Q: The target is an HhH-GPD domain-containing protein: MTTDSRLPIEPITDPRTAFAFLLGVLFNQRMRADQAWPAPHRLAERIRGIAPAHVLALGPDAFAGRFGAAPAIHPFRRTMASRAYAAAELVAARYDGDARRIWAGASAEEFVRRLHEFEGVGERKALVALFVITRQLGIRLAGTAAGYSIRGCGKLAELFHPHHEPLLT
The starting minibinder is: SLPEEFEGLSDAEMDDDFNLIYQLAKVQGISNRELARRVSRVFAGAEDPRVKAHTRKFLRFLERNQ

Predicted starting complex, target first:
Amino acid sequence: MTTDSRLPIEPITDPRTAFAFLLGVLFNQRMRADQAWPAPHRLAERIRGIAPAHVLALGPDAFAGRFGAAPAIHPFRRTMASRAYAAAELVAARYDGDARRIWAGASAEEFVRRLHEFEGVGERKALVALFVITRQLGIRLAGTAAGYSIRGCGKLAELFHPHHEPLLT
Amino acid sequence: SLPEEFEGLSDAEMDDDFNLIYQLAKVQGISNRELARRVSRVFAGAEDPRVKAHTRKFLRFLERNQ
Repeated sequence: MTTDSRLPIEPITDPRTAFAFLLGVLFNQRMRADQAWPAPHRLAERIRGIAPAHVLALGPDAFAGRFGAAPAIHPFRRTMASRAYAAAELVAARYDGDARRIWAGASAEEFVRRLHEFEGVGERKALVALFVITRQLGIRLAGTAAGYSIRGCGKLAELFHPHHEPLLT
Repeated sequence: SLPEEFEGLSDAEMDDDFNLIYQLAKVQGISNRELARRVSRVFAGAEDPRVKAHTRKFLRFLERNQ
């Protein structure tokens, strides 16, 4: 039942944990997965919260300074601070401060399209987000399960061919 | 082909992509042994020495973390 032994990702229950998930997706660059997913927790401890409203209340300069301070949250100190702050702005502006609204009522295609609007989230990060949210976190997306598959993932489908039943539903 | 897509990547980007592939396998319950088999098969025809080297590095990672 629990997914604790897979990727080290908190269950999503509120705006803070939802944003931590989004930051984990964003941070999956130049970091191994076992470091990228816990990093939002380390950031939350450093700045005493990471809900989008909290990040925005700090302002861009104070947030960037705290994000980039030693010991580093992410190797790309300035770039990832900028992207994390921009992500908080987008969640506040378009999702009422709650990143859960990115996938609430969304098809897989719609969820991936929305994720691409976040700076630094390309095809591969969006795909990881899609699989993590549905397969590890158990969140169901809108539409029929047949509406999305690994085939939409370009050449990565070669690794996850149907004979091993890698369905997202 | 996936090896051809990797030829366009920097060394760091190849490592990032294999790290993402690992996570995709993990959340689907695909074992490291099975993933290694699939990666070996898909990348068997890779000609670029950098792609070959990064593939071997990833396969060693999977073997060590059985």

A: All structures here are modelled, so every effect on binding is a prediction, not a measurement.

Q: Is the Asp17Glu+Lys26Gln variant better, worse or the same as the starting binder?

A: Better, by prediction, so both mutations carry forward. In binder helix 2, Glu17 keeps the salt bridge to target Arg124, while Gln26 stays against target Leu7 and also reaches Arg6. Removing a positive charge near that arginine may help, though neither mutation is tested alone.

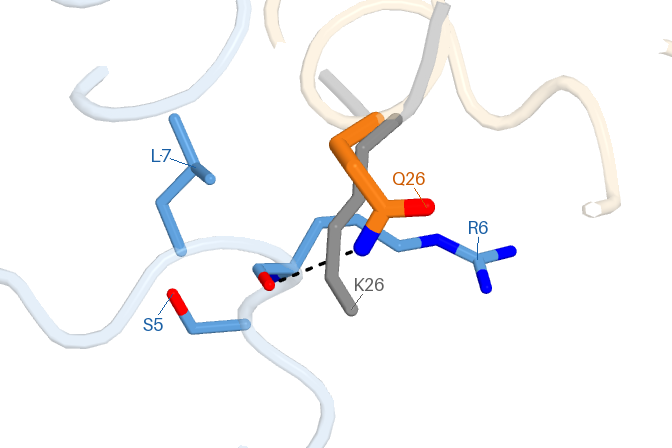
Lys26Gln beside target Arg6 and Leu7, with the old side chain gray, the new one orange and target residues blue. Each close-up shows one of several predicted models, with close polar atoms joined by dashes; the text counts only contacts that most of the models share.

Q: Does adding Leu20Val enhance binding?

A: Yes, it enhances predicted binding and is kept. In helix 2, Leu20 touches target Arg124, whereas Val20 also meets Val128, and binder Leu2 gains contact with target Leu156. The smaller side chain may let the helix settle more snugly.

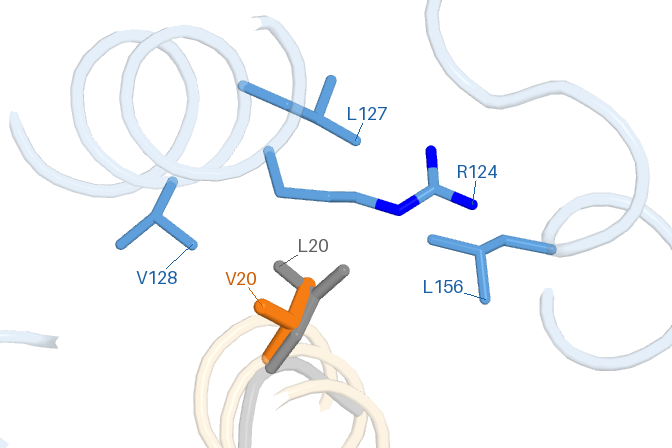
Leu20Val near target Arg124 and Val128.

Q: Does Leu24Ala+Phe61Arg improve binding, or is it a liability?

A: It's a predicted liability. Alanine at binder position 24 keeps target Phe131 and Phe160 but loses Leu127. In helix 4, Arg61 puts a positive charge against target Arg32, where phenylalanine lay. Lost hydrophobic contact, repulsion or both could be responsible.

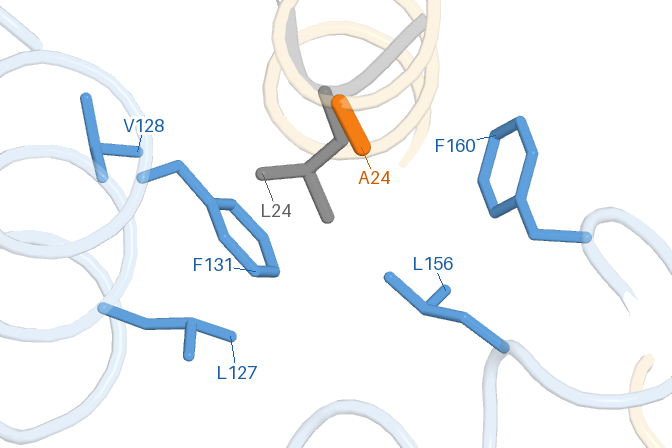
Leu24Ala among target Leu127, Phe131 and Phe160.

Q: Good or bad for binding: Glu5Ala+Leu24Asn?

A: Bad, with a large predicted loss. Ala5, in helix 1, gives up target Lys155. Asn24 loses target Leu127 and sets a polar amide against Phe131 and Phe160, which is probably costly, although the mutations' effects can't be separated.

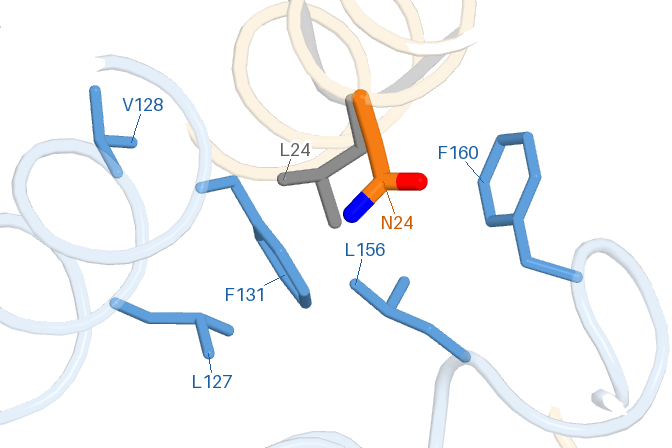
Leu24Asn among target Leu127, Phe131 and Phe160.

Q: How does Gln26Lys+Val27Ala compare with the best design so far?

A: It's predicted to be far worse. Binder Val27 nestles among target Leu7, Phe131, Val132, Arg135 and Gln136, while alanine only grazes Phe131 and Arg135. Lys26 also loses glutamine's hydrogen bond to the target's Arg6 backbone. The underfilled pocket plausibly contributes, as may the restored charge.

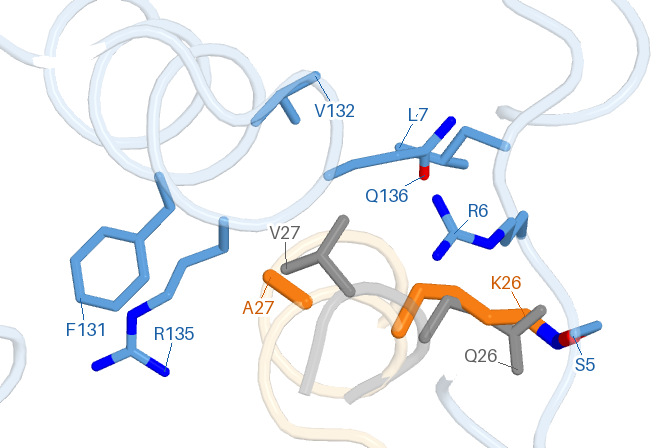
Gln26Lys+Val27Ala near target Arg6, Leu7, Phe131 and Arg135.

Q: Does Leu2Val+Gln23Asp enhance binding?

A: No, it sharply reduces predicted binding. In helix 1, Val2 loses leucine's contacts with target Leu156 and Leu159. In helix 2, Asp23 keeps the hydrogen bonds to target Asn28 and Trp37 but lets go of Leu7 and Ala33. Partly burying a charge may add to the cost of shortening both side chains.

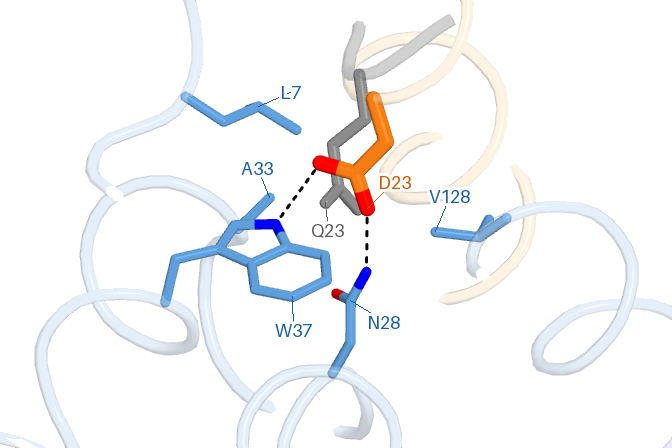
Gln23Asp near target Leu7, Asn28, Ala33 and Trp37.

Q: Is Gln28Leu+Glu47Lys an improvement or a liability?

A: It improves predicted binding and becomes the best design so far. Binder Gln28 touches target Phe131, while Leu28 reaches Phe160 too, plausibly a better match for this aromatic patch. Position 47, in a binder loop, has no lasting target contact before or after, though its charge reversal could still matter.

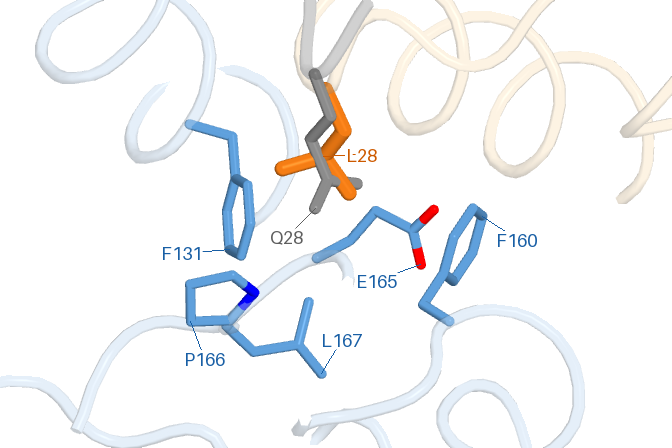
Gln28Leu beside target Phe131 and Phe160.

Q: Good or bad for binding: Gln23Asn+Gln26Asp?

A: Bad, by prediction. Asn23 still hydrogen-bonds to target Asn28 and Trp37 but no longer reaches Leu7 or Ala33. Asp26 gains a salt bridge with target Arg6, yet binder Val27 loses target Leu7. The new polar contacts apparently fail to repay the lost packing.

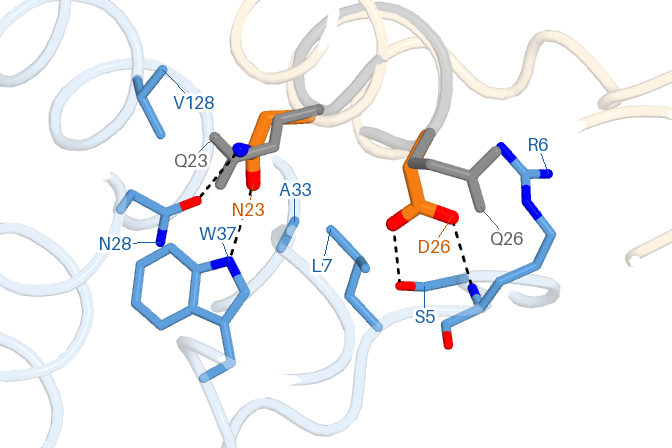
Gln23Asn+Gln26Asp near target Arg6, Leu7, Asn28 and Trp37.

Q: Is Asn19Asp better, worse or the same?

A: Worse, in the prediction. Asn19, in helix 2, hydrogen-bonds to target Asn28 and the backbone of Met31 and Ala33. Aspartate keeps only the Ala33 bond, probably because its side chain cannot donate hydrogen bonds as an amide does.

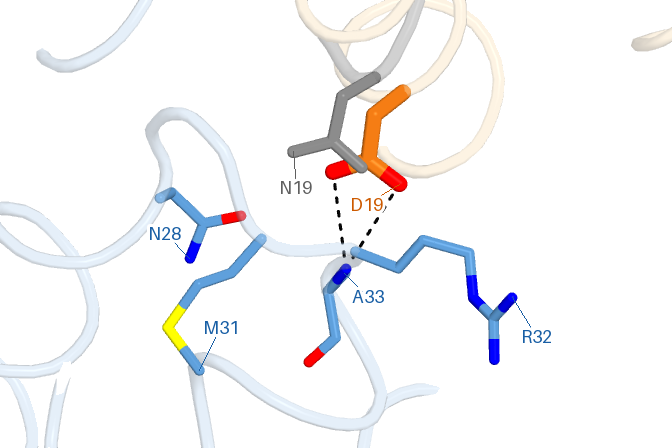
Asn19Asp beside target Asn28, Met31 and Ala33.

Q: Does Gln26Arg+Phe61Tyr enhance binding?

A: No, predicted binding is essentially unaltered, and neither mutation is kept. Arg26, like glutamine, contacts target Arg6 and Leu7. Tyr61 stays on target Arg32 and adds a hydrogen bond to Asp34, but binder Lys57 now nears that arginine, perhaps offsetting any gain.

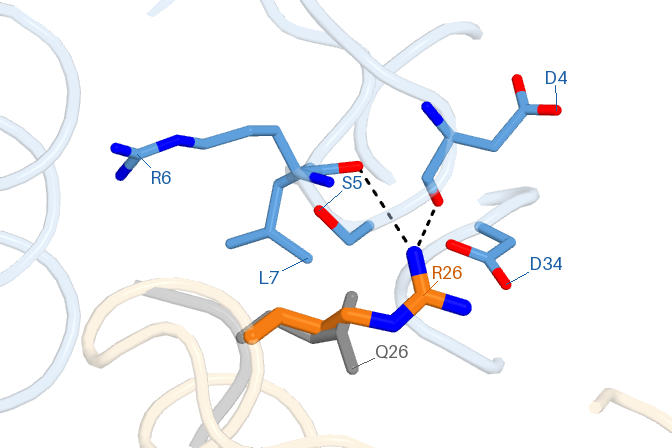
Gln26Arg near target Ser5, Arg6 and Leu7.

Q: Does Gln26Trp improve binding, or is it a liability?

A: It's a liability in the model. Tryptophan spreads along target Ser5, Arg6 and Leu7, while binder Val27 loses its hold on Leu7. The bulky ring may disturb how this target loop sits.

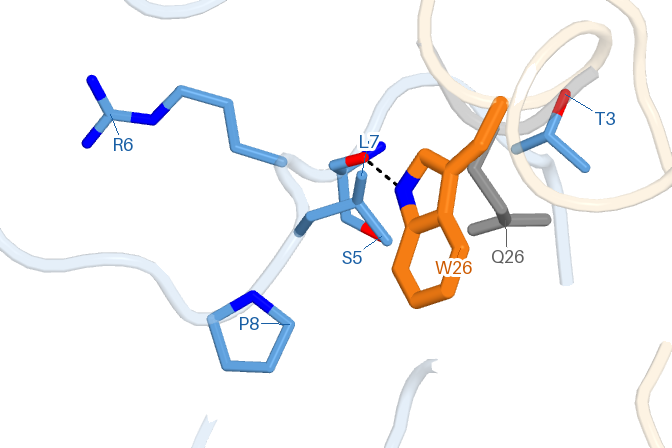
Gln26Trp along target Ser5, Arg6 and Leu7.

Q: Good or bad for binding: Asn19Asp+Phe61Tyr?

A: Bad, as computed. Asp19 again loses the hydrogen bonds to target Asn28 and Met31, while Tyr61 rests on target Arg32 just as phenylalanine does. Since Asn19Asp is unfavorable alone, it is the likely cause.

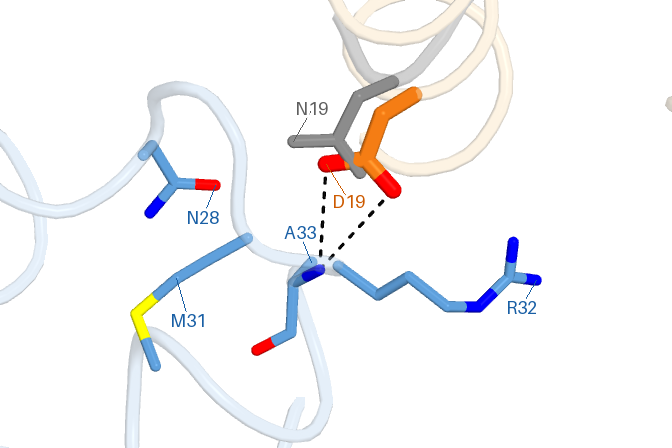
Asn19Asp near target Asn28, Met31, Arg32 and Ala33.

Q: How does Leu28Met compare with the best design so far?

A: About the same by prediction, so leucine stays. Methionine keeps target Phe160 but loses Phe131, suggesting some latitude in the shape of this hydrophobic side chain.

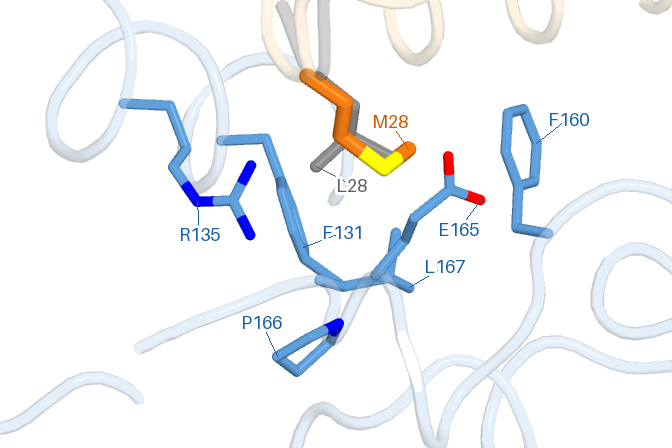
Leu28Met beside target Phe131 and Phe160.

Q: Does Ala12Glu+Asp16Phe enhance binding?

A: No, expected binding is about level, and the pair is dropped. In helix 2, Glu12 adds a salt bridge to target Arg30. Phe16 trades aspartate's hydrogen bond with that residue's backbone for contact with target Arg124 and Lys125. Gains and losses may cancel.

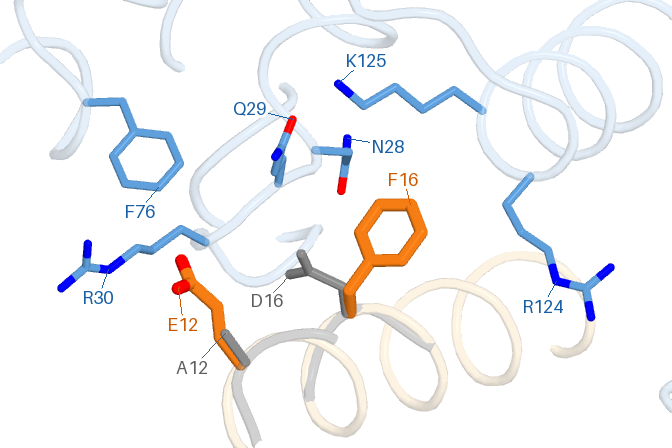
Ala12Glu+Asp16Phe near target Arg30, Arg124 and Lys125.

Q: Is Val39Ser an improvement or a liability?

A: Neither; it's predicted to be neutral, so valine stays. Either side chain, on helix 3, only brushes target Leu159, which probably leaves little to gain or lose.

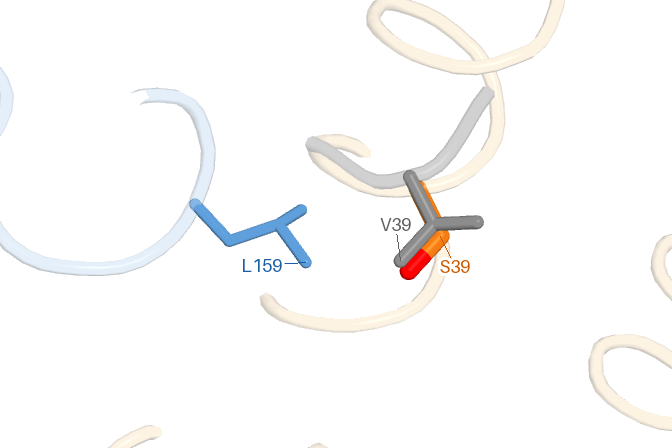
Val39Ser near target Leu159.

Q: Good or bad for binding: Leu24Val?

A: Bad, by prediction. Valine retains target Phe131 and Phe160 but falls short of Leu127 and Val128, and binder Ile21 loses target Leu156. This position seems to need leucine's reach as well as its hydrophobicity.

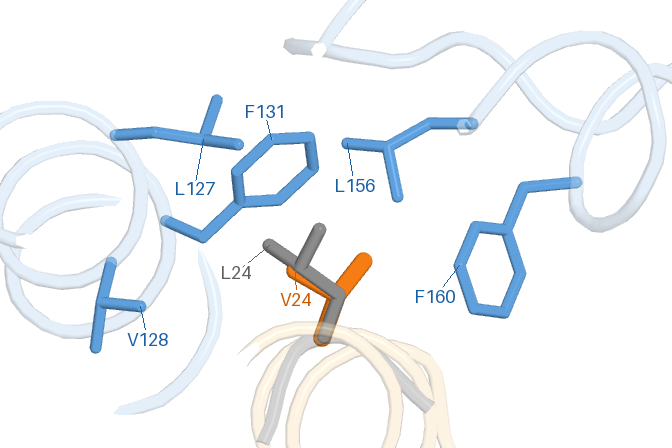
Leu24Val among target Leu127, Val128, Phe131 and Phe160.

Q: Is Leu24Trp+Val27Ile better, worse or the same?

A: Far worse, in the prediction. Trp24 reaches target Cys153 but loses Val128, while Ile27 keeps valine's packing partners without the backbone hydrogen bond to target Arg6. Binder Asn19, Val20 and Leu28 also lose contacts, suggesting that the combined bulk unseats helix 2.

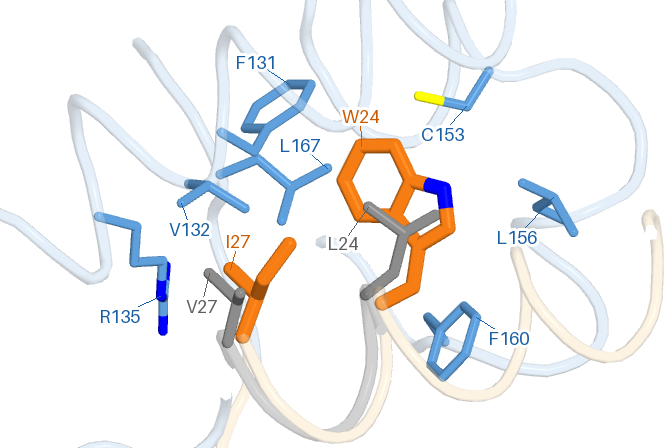
Leu24Trp+Val27Ile near target Phe131, Val132, Cys153 and Phe160.

Q: Which design is best overall?

A: The one carrying Asp17Glu+Leu20Val+Lys26Gln+Gln28Leu+Glu47Lys, which has a confidently modelled interface and is predicted to bind far better than the start. Its sequence is: SLPEEFEGLSDAEMDDEFNVIYQLAQVLGISNRELARRVSRVFAGAKDPRVKAHTRKFLRFLERNQ

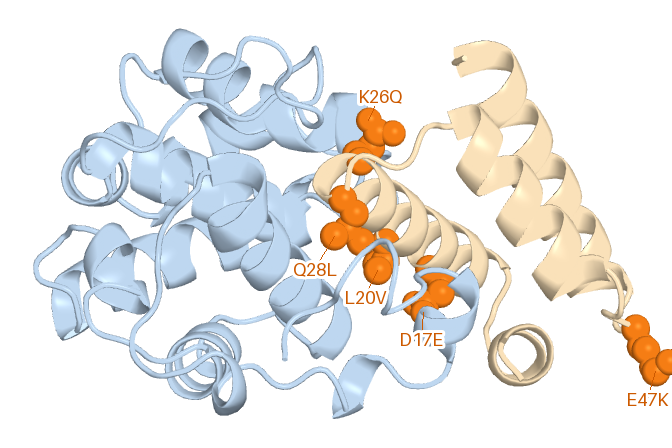
The final complex, with the target pale blue, the binder pale orange and side chains that differ from the start as orange spheres.

Q: What does this target want from a binder?

A: The predictions favor a closely fitted helix 2, with Val20, Leu24, Val27 and leucine or methionine at 28 covering the hydrophobic surface around target Val128, Phe131 and Phe160. They also favor the amides of binder Asn19 and Gln23 for hydrogen bonding around target Asn28. Binder Glu17 pairs with target Arg124, and Gln26 suits the target's Arg6 and Leu7, though arginine there is tolerated alongside Tyr61. Binder Leu2, Arg38 and Val42 add support around target Leu159, while binder positions 12, 16 and 39 appear more forgiving.

The predictions argue against aspartate at binder position 19, tryptophan at 26 and a shorter side chain at 24. With less certainty, because the mutations come in pairs, they also disfavor shortening 2 or 23, a polar or oversized residue at 24, resizing 27, and a positive charge at 61 facing target Arg32.